# Fitting a nanobody to a DUF1858 domain

The site on this DUF1858 domain-containing protein from Candidatus Schekmanbacteria posed a problem of mixed chemistry. Hydrophobic side chains lay beside a glutamate, a histidine and exposed backbone, so a binder had to cover the greasy surface without stranding polar groups away from water.

Target sequence: MPGQINKDMLIGDIIKLYPKAKEIIEKYFWEGCFTCPGINIESLSFGANIHGIDVNKIVNEINSKVKS

Starting nanobody (VHH): EVQLVESGGGLVQTGDSLRLSCAASGSGLNIYIAAWFRQAPGKQRELVARVDINGNTRYADFAKVRFTISRDTAKQTVYLQMSSLRPEDTAVYYCAVRTSYGPYWGQGTQVTVSS

Here is the predicted structure of the unmutated complex.
Amino acid sequence: MPGQINKDMLIGDIIKLYPKAKEIIEKYFWEGCFTCPGINIESLSFGANIHGIDVNKIVNEINSKVKS
Amino acid sequence: EVQLVESGGGLVQTGDSLRLSCAASGSGLNIYIAAWFRQAPGKQRELVARVDINGNTRYADFAKVRFTISRDTAKQTVYLQMSSLRPEDTAVYYCAVRTSYGPYWGQGTQVTVSS
Repeated sequence: MPGQINKDMLIGDIIKLYPKAKEIIEKYFWEGCFTCPGINIESLSFGANIHGIDVNKIVNEINSKVKS
Repeated sequence: EVQLVESGGGLVQTGDSLRLSCAASGSGLNIYIAAWFRQAPGKQRELVARVDINGNTRYADFAKVRFTISRDTAKQTVYLQMSSLRPEDTAVYYCAVRTSYGPYWGQGTQVTVSS
């Protein structure tokens, strides 16, 4: 089974494992956030915090979508 | 190497204003989002305000009226203007940036508001 993602993984690594996570992250952050090259080397928790978003919501949504 | 240096904190009285600064060192650095966070003793770190590369700002509810975030791109510096300070604003204030080279945090600057 594919592994679950967690808040401490780099966003770039999450997207390598699960390309559809990109849409989910853009929904929570903002459309076009991936124009910043540095987003791929920040943790999901950093990104969620800087956007003022509960990282657990993003983690749960991604993990639910990749399991199905 | 990128370093963030916060300054402008200190001890002030209720109703006072302070301006915090966060200067980023390093050349060729694009700051896509700059933000201020704060953490009071025993509490979780919380977002105060952020500004993106286009100048769009967003504030936590407690900050919307009293605080203003701004940036000077030429100096690679981000500011937080705080007015009408209250004792509950007492916290360590951290700047954080999303850059083309990844995320960076400052060491923090103490703001103490006495009654």

All structures and binding effects here were predicted by a model, and experiments might show otherwise. Numbering is sequential along each chain, with no antibody scheme applied.

Initially, the binder's CDR1 lay against target C36, P37 and I50, CDR2 reached target H51, and CDR3 met a stretch from target C36 to H51. Framework residues added contacts with target F46, N49 and I50. Each mutant was made from the running best and compared with it.

## 1. R98->N

Binder R98, in CDR3, lay against target C36 and I50, formed a salt bridge with target E42 and hydrogen-bonded to target H51. With asparagine there, the nanobody was predicted to bind far more weakly, and the starting design stayed.

The mutant could not be placed reliably on the target. A short, neutral amide probably supplied neither the reach nor the charge of arginine.

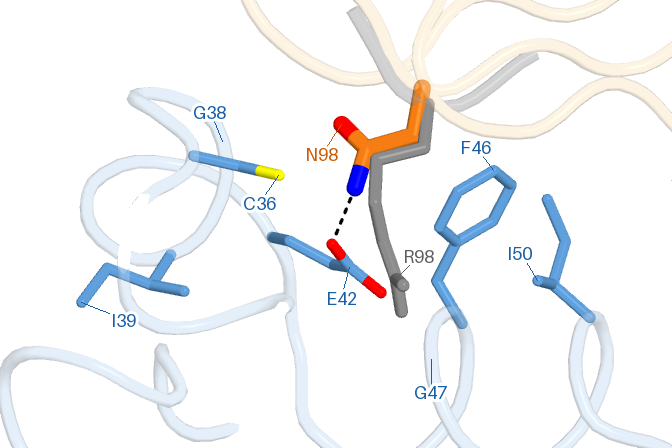
R98->N is shown with the old side chain in gray, the new one in orange, and target residues including C36, E42 and I50 in blue. These views use one predicted model apiece and draw its polar contacts as dashes; only those that persist from model to model count as bonds in the text.

## 2. Y32->R/I33->L/P103->G

In CDR1, Y32 had rested on target C36 and P37, and I33 on target I50, while P103 in CDR3 met target E42 and F46. The predicted effect was negative, and the mutations were dropped.

No dependable binding geometry emerged. Loss of the aromatic ring, altered branching or a looser CDR3 could each have contributed.

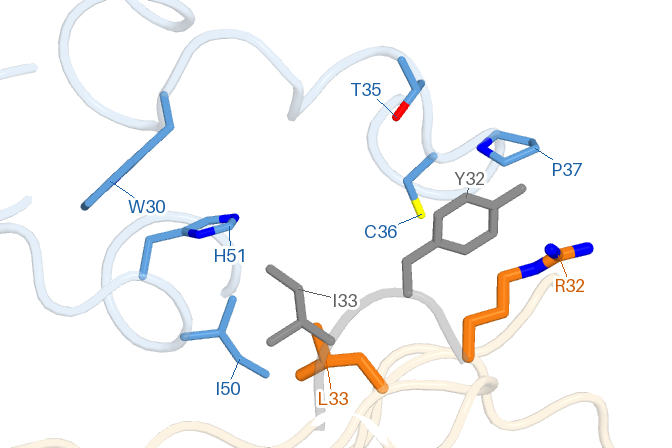
I33->L and Y32->R are shown near target W30, C36, P37 and I50.

## 3. Y32->Q/R50->Y

Binder Y32 had covered target C36 and P37, and R50 in CDR2 had leaned on target H51 and hydrogen-bonded to its backbone. The pair gave a large predicted loss and was discarded.

The mutant's placement was uncertain. Glutamine may have covered the target proline poorly, or a rigid tyrosine may have fitted badly beside the histidine, but the effects could not be separated.

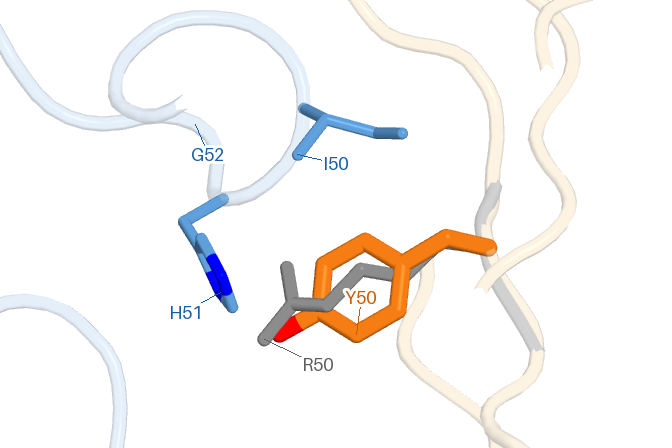
R50->Y is laid onto the earlier design's pose beside target I50, H51 and G52.

## 4. N56->R/T57->V/Y101->I

Neither N56 nor T57 in CDR2 had a persistent target contact, and Y101 in CDR3 only grazed target G38 and I41. The modelled interaction got stronger, and this mutant became the running best.

Binder R56 now lay against target W30, while V57 still lacked a steady partner and I101 remained marginal. Arginine suits an indole ring, offering both a flat face and a cation. That contact was a plausible source of the gain, although none of the mutations was tested alone.

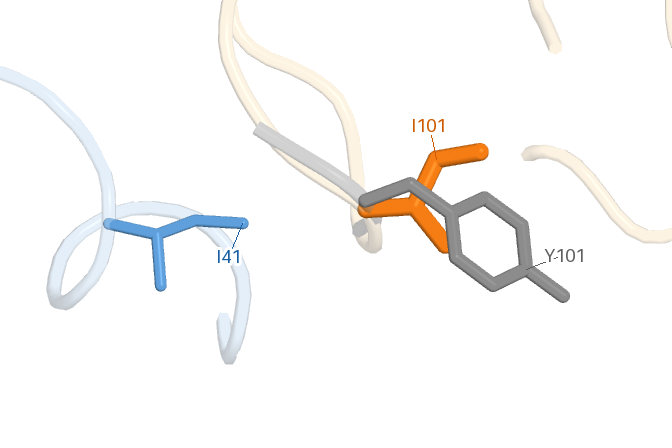
Y101->I is shown beside target I41.

## 5. S100->L/G102->Y

In CDR3, S100 shared a backbone-to-backbone hydrogen bond with target G38, and G102 brushed target G38 and I41. This mutant was predicted to bind much more weakly and was not kept.

The model found no convincing arrangement for it. Added bulk may have crowded the loop away from the target, or the turn may have needed glycine's backbone freedom.

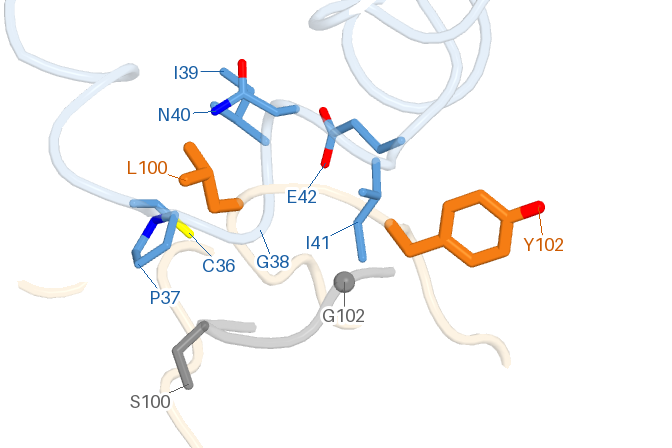
S100->L/G102->Y is overlaid on the earlier design's pose, along target C36 through E42.

## 6. V97->R/G102->L/P103->L

Within CDR3, V97 lightly touched target F46 and I50, G102 skimmed target G38 and I41, and P103 sat against target E42 and F46. The predicted effect was strongly negative, leaving the running best unchanged.

There was no trustworthy pose to inspect. A charge near hydrophobic surface could have been costly, as could replacing a glycine-proline pair that probably shaped the loop.

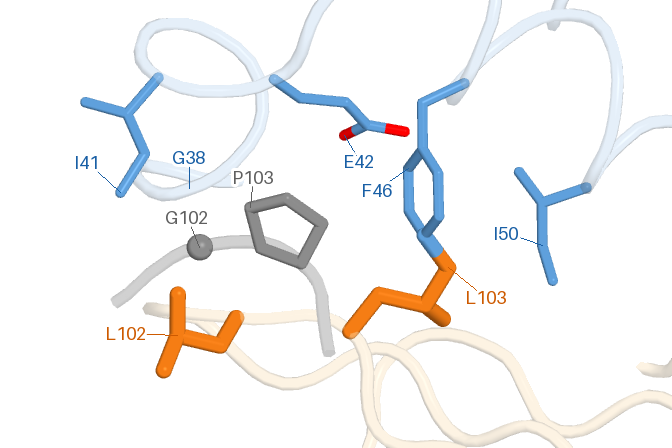
G102->L and P103->L are shown with target G38, I41, E42, F46 and I50.

## 7. P103->H

Here binder P103, which abutted target E42 and F46, was changed alone. The modelled interaction got much weaker, so proline stayed.

The new contacts could not be assigned with confidence. Proline offers a compact nonpolar ring and restrains the backbone, and the larger, more polar histidine probably reproduced neither property.

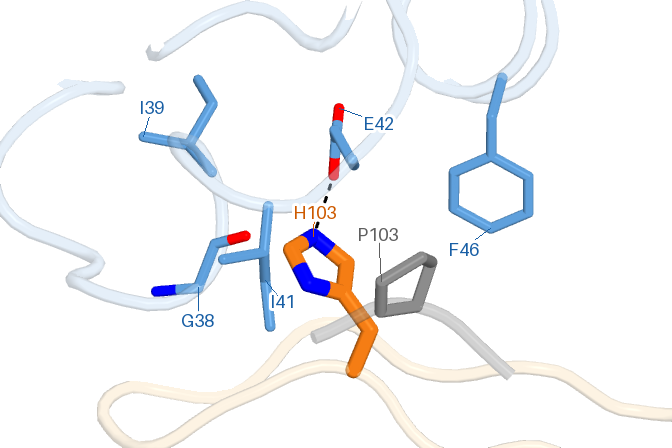
P103->H is shown near target I41, E42 and F46.

## 8. R98->E/S100->L

Binder R98 lay along target C36, I39, I50 and H51, with its salt bridge to target E42 and hydrogen bond to that histidine. Binder S100 bonded through its backbone to target G38. A large predicted loss followed, and both mutations were dropped.

The complex was poorly defined. Glutamate would be expected to repel target E42, consistent with a need for arginine in mutant 1, though the leucine may also have hurt.

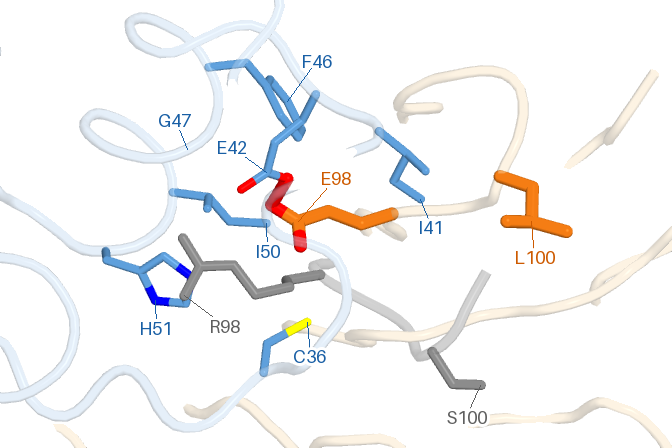
R98->E/S100->L is shown with target residues including C36, E42, I50 and H51.

## 9. S100->N

Binder S100 had engaged the target through its main-chain hydrogen bond to G38. The asparagine mutant was predicted to bind more tightly and became the running best.

N100 kept that bond and also rested against target P37. Its slightly longer, planar side chain probably covered some of the proline ring without disturbing the backbone pairing.

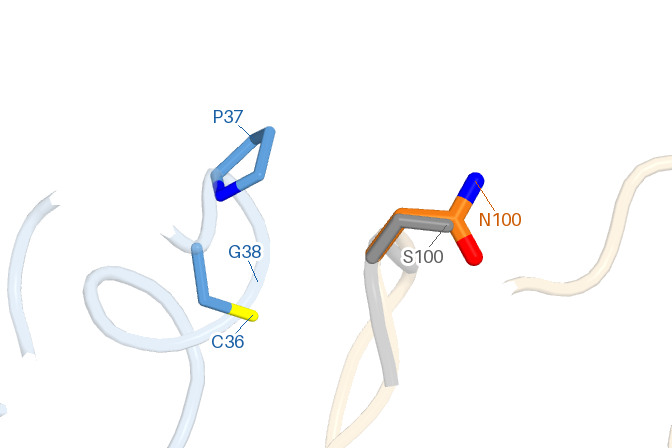
S100->N is shown beside target C36, P37 and G38.

## 10. A35->S

The methyl group of A35, in CDR1, sat against target I50. Adding a hydroxyl had a strongly negative predicted effect, and the mutant was set aside.

S35 made only glancing contact with target I50. In this background, the polar group may have been hard to accommodate beside the isoleucine, though the contact change was small for so large an effect.

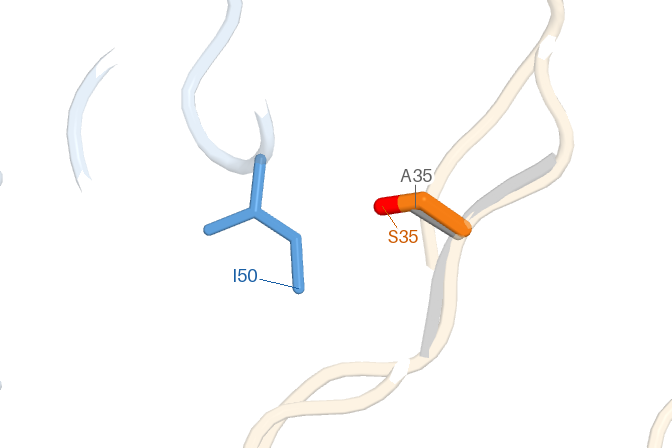
A35->S is shown beside target I50.

## 11. V51->M

V51, in CDR2, had no lasting contact with the target. With methionine the modelled interaction got weaker, and valine was retained.

M51 found no steady partner either, so the contacts did not explain the loss.

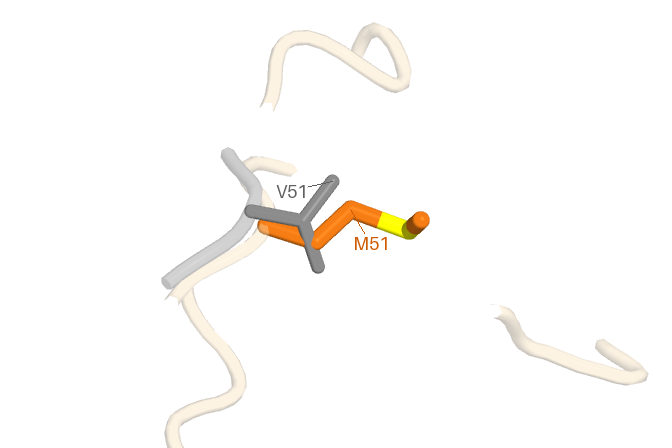
V51->M is shown with no target residue close enough to draw.

## 12. A35->S/V51->M/T99->S

Binder A35 met target I50, V51 had no stable target contact, and T99 in CDR3 grazed target C36 and G38. The combination produced a predicted loss and was not carried forward.

S35 hydrogen-bonded to the backbone of target I50, while M51 and S99 behaved like their predecessors. Binder R98 gained close contact with target E42 and lost its packing against target H51. The loss was milder than with A35->S alone, perhaps because the hydroxyl now had a partner.

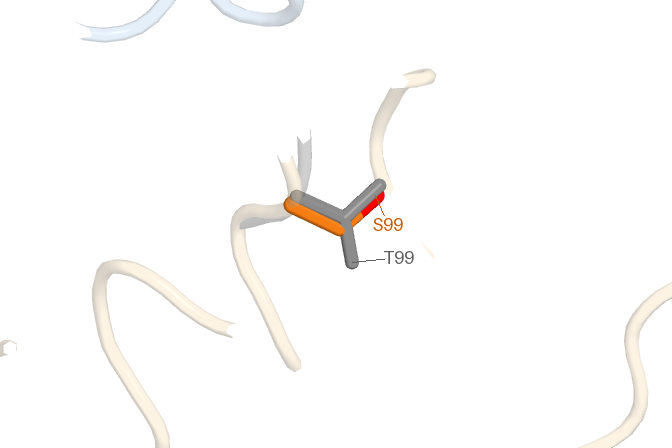
T99->S is shown without target residues, none being near enough to draw.

## 13. N100->I

Binder N100 lay on target P37 and paired with the backbone of target G38. The isoleucine mutant was predicted to bind far more weakly, so asparagine stayed.

I100 preserved those contacts and also reached target C36, but binder Y32 lost its packing against target P37, as did binder R98 against target H51. The branched side chain seemed to gain surface at its neighbours' expense.

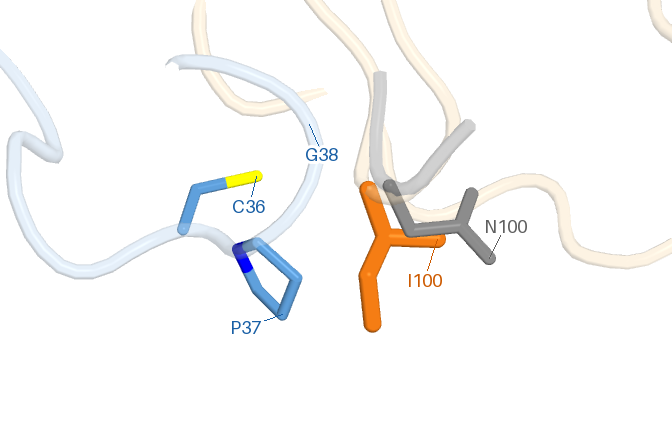
N100->I is shown with target C36, P37 and G38.

## 14. R50->S

Binder R50 rested against target H51 and hydrogen-bonded to its backbone. Shortening it to serine gave a predicted gain and a new running best.

S50 bonded instead to the backbone of target I50. Binder I33 and D52 came into contact with target W30, and binder R56 gained a hydrogen bond to the backbone of target E31, although binder R98 lost its packing against target H51. Removing the long side chain probably let CDR2 settle closer to the tryptophan's loop.

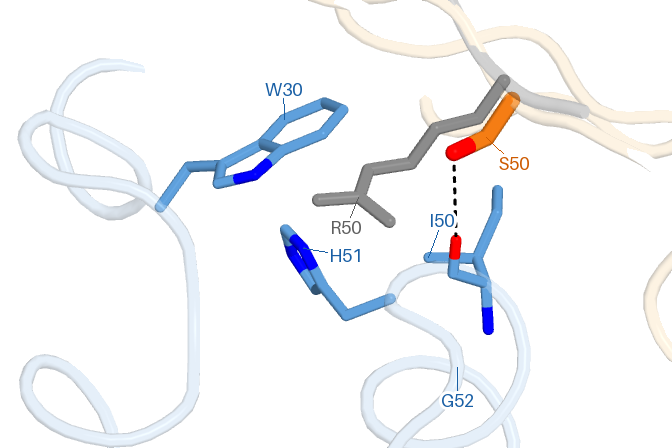
R50->S is shown with target W30, I50, H51 and G52.

## 15. Y32->V

The ring of binder Y32 covered target C36 and P37. With valine the modelled interaction got much weaker, and tyrosine was kept.

No reliable pose was obtained. Valine was probably too short to cover that patch, and the predicted losses in mutants 2 and 3 also fitted a need for the ring, although those carried other mutations.

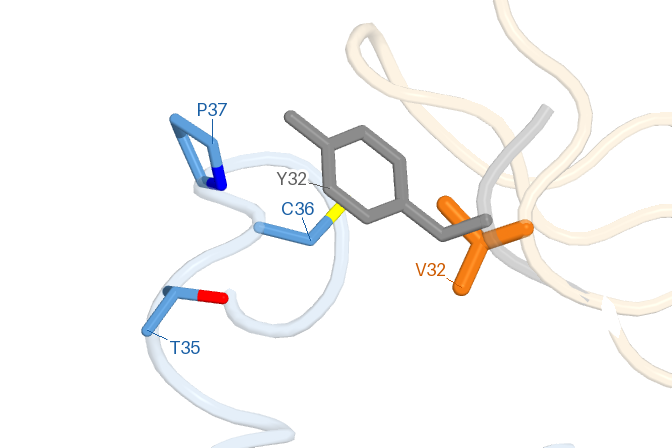
Y32->V is shown near target T35, C36 and P37.

## 16. I101->F

Binder I101 made only light contact with target G38 and I41. Phenylalanine left predicted binding essentially unchanged, and the running best kept isoleucine.

F101 merely brushed target I41. This position appeared too peripheral for a larger side chain to add much.

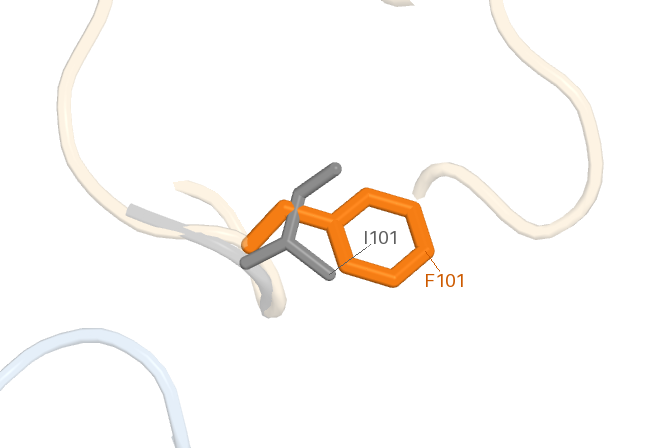
I101->F is shown with no target residue within drawing distance.

## 17. A35->S/T99->S

Binder A35 sat against target I50, and T99 skimmed target C36 and G38. The predicted effect of the two serines was positive, and both entered the running best.

S35 stayed snug against target I50, while S99 remained marginal, so the contacts offered no clear explanation. Unlike mutants 10 and 12, this one carried serine at binder position 50, which may have made room for the S35 hydroxyl. T99->S could also have contributed, but was never tested alone.

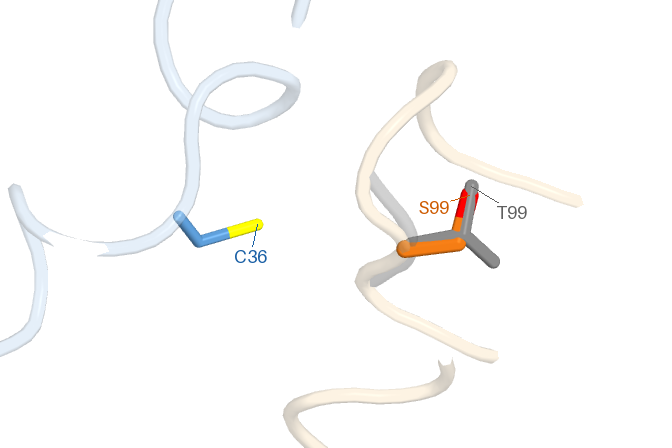
T99->S is shown beside target C36.

## 18. V51->M

In this running best, binder V51 lightly touched target W30. The predicted effect of methionine was neutral, and valine stayed.

M51 made the same faint contact. Methionine had added no target contact in either background, and why it carried a predicted cost in mutant 11 but not here remained unclear.

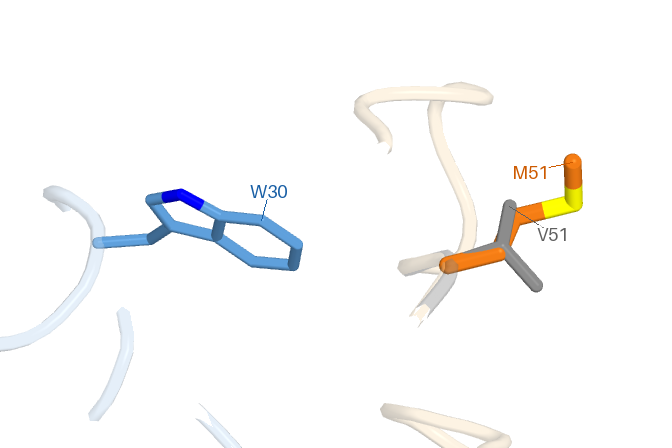
V51->M is shown beside target W30.

## 19. P103->R

Binder P103 nestled against target I41, E42 and F46. Arginine brought a large predicted loss and was rejected.

The mutant could not be positioned with confidence, despite the prospect of pairing with target E42. As with histidine, the likely cause was the loss of proline's compact fit and backbone restraint.

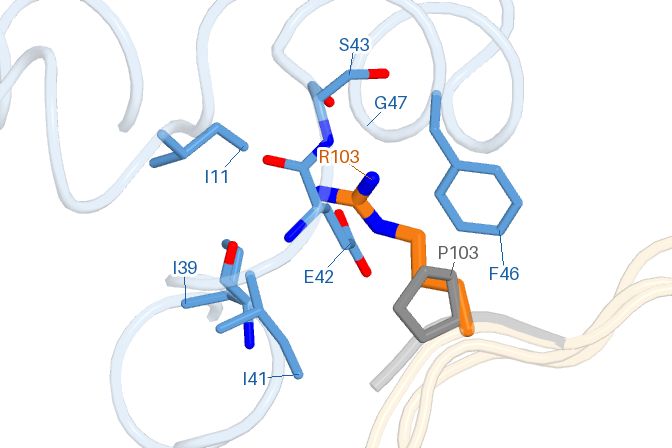
P103->R is laid onto the earlier design's pose near target I41, E42 and F46.

## The final design

Mutant 17 was the overall best, and it was predicted to bind far more tightly than the starting nanobody. It carried A35->S/R50->S/N56->R/T57->V/T99->S/S100->N/Y101->I.

Final sequence: EVQLVESGGGLVQTGDSLRLSCAASGSGLNIYIASWFRQAPGKQRELVASVDINGRVRYADFAKVRFTISRDTAKQTVYLQMSSLRPEDTAVYYCAVRSNIGPYWGQGTQVTVSS

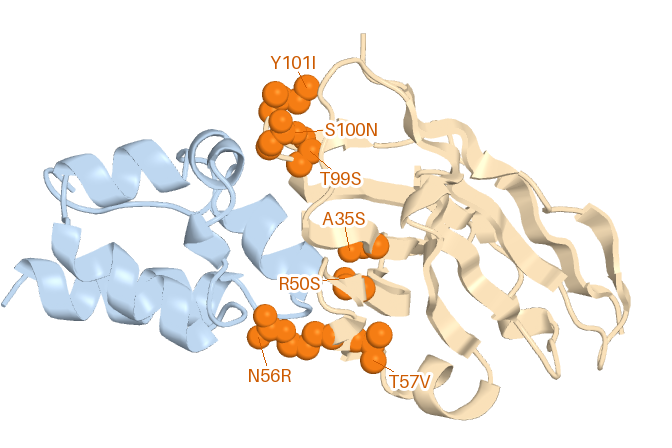
The final complex is shown with the target in pale blue, the binder in pale orange, and side chains that differ from the start as orange spheres.

## What this target wants from a binder

In CDR3, the predictions favored arginine at 98, long enough to lie along target C36, I39 and I50 while bonding to target E42 and H51. They favored proline at 103 against target I41, E42 and F46, and asparagine at 100, covering target P37 while its backbone paired with target G38. In CDR1, they favored tyrosine at 32 over target C36.

In CDR2, they favored a small serine at 50, with binder D52, R56 and R58 joining I33 around target W30. Binder R56 and R58 also bonded to the backbone of target E31 and H51, respectively. Binder I33 and a small residue at 35 covered target I50, with serine at 35 favored only alongside S50 and S99. Binder A96 and W105 met target F46, and binder F37 met target N49, though these were never varied.

The predictions argued against removing the arginine at 98, the ring at 32 or the proline at 103, and against branched hydrophobic residues at 100. Bulk at 102 was suspect but was tested only in combination, and enlarging I101 or V51 brought no predicted gain. Overall, they favored side chains that fitted their own patch of target while leaving their neighbours room to reach theirs.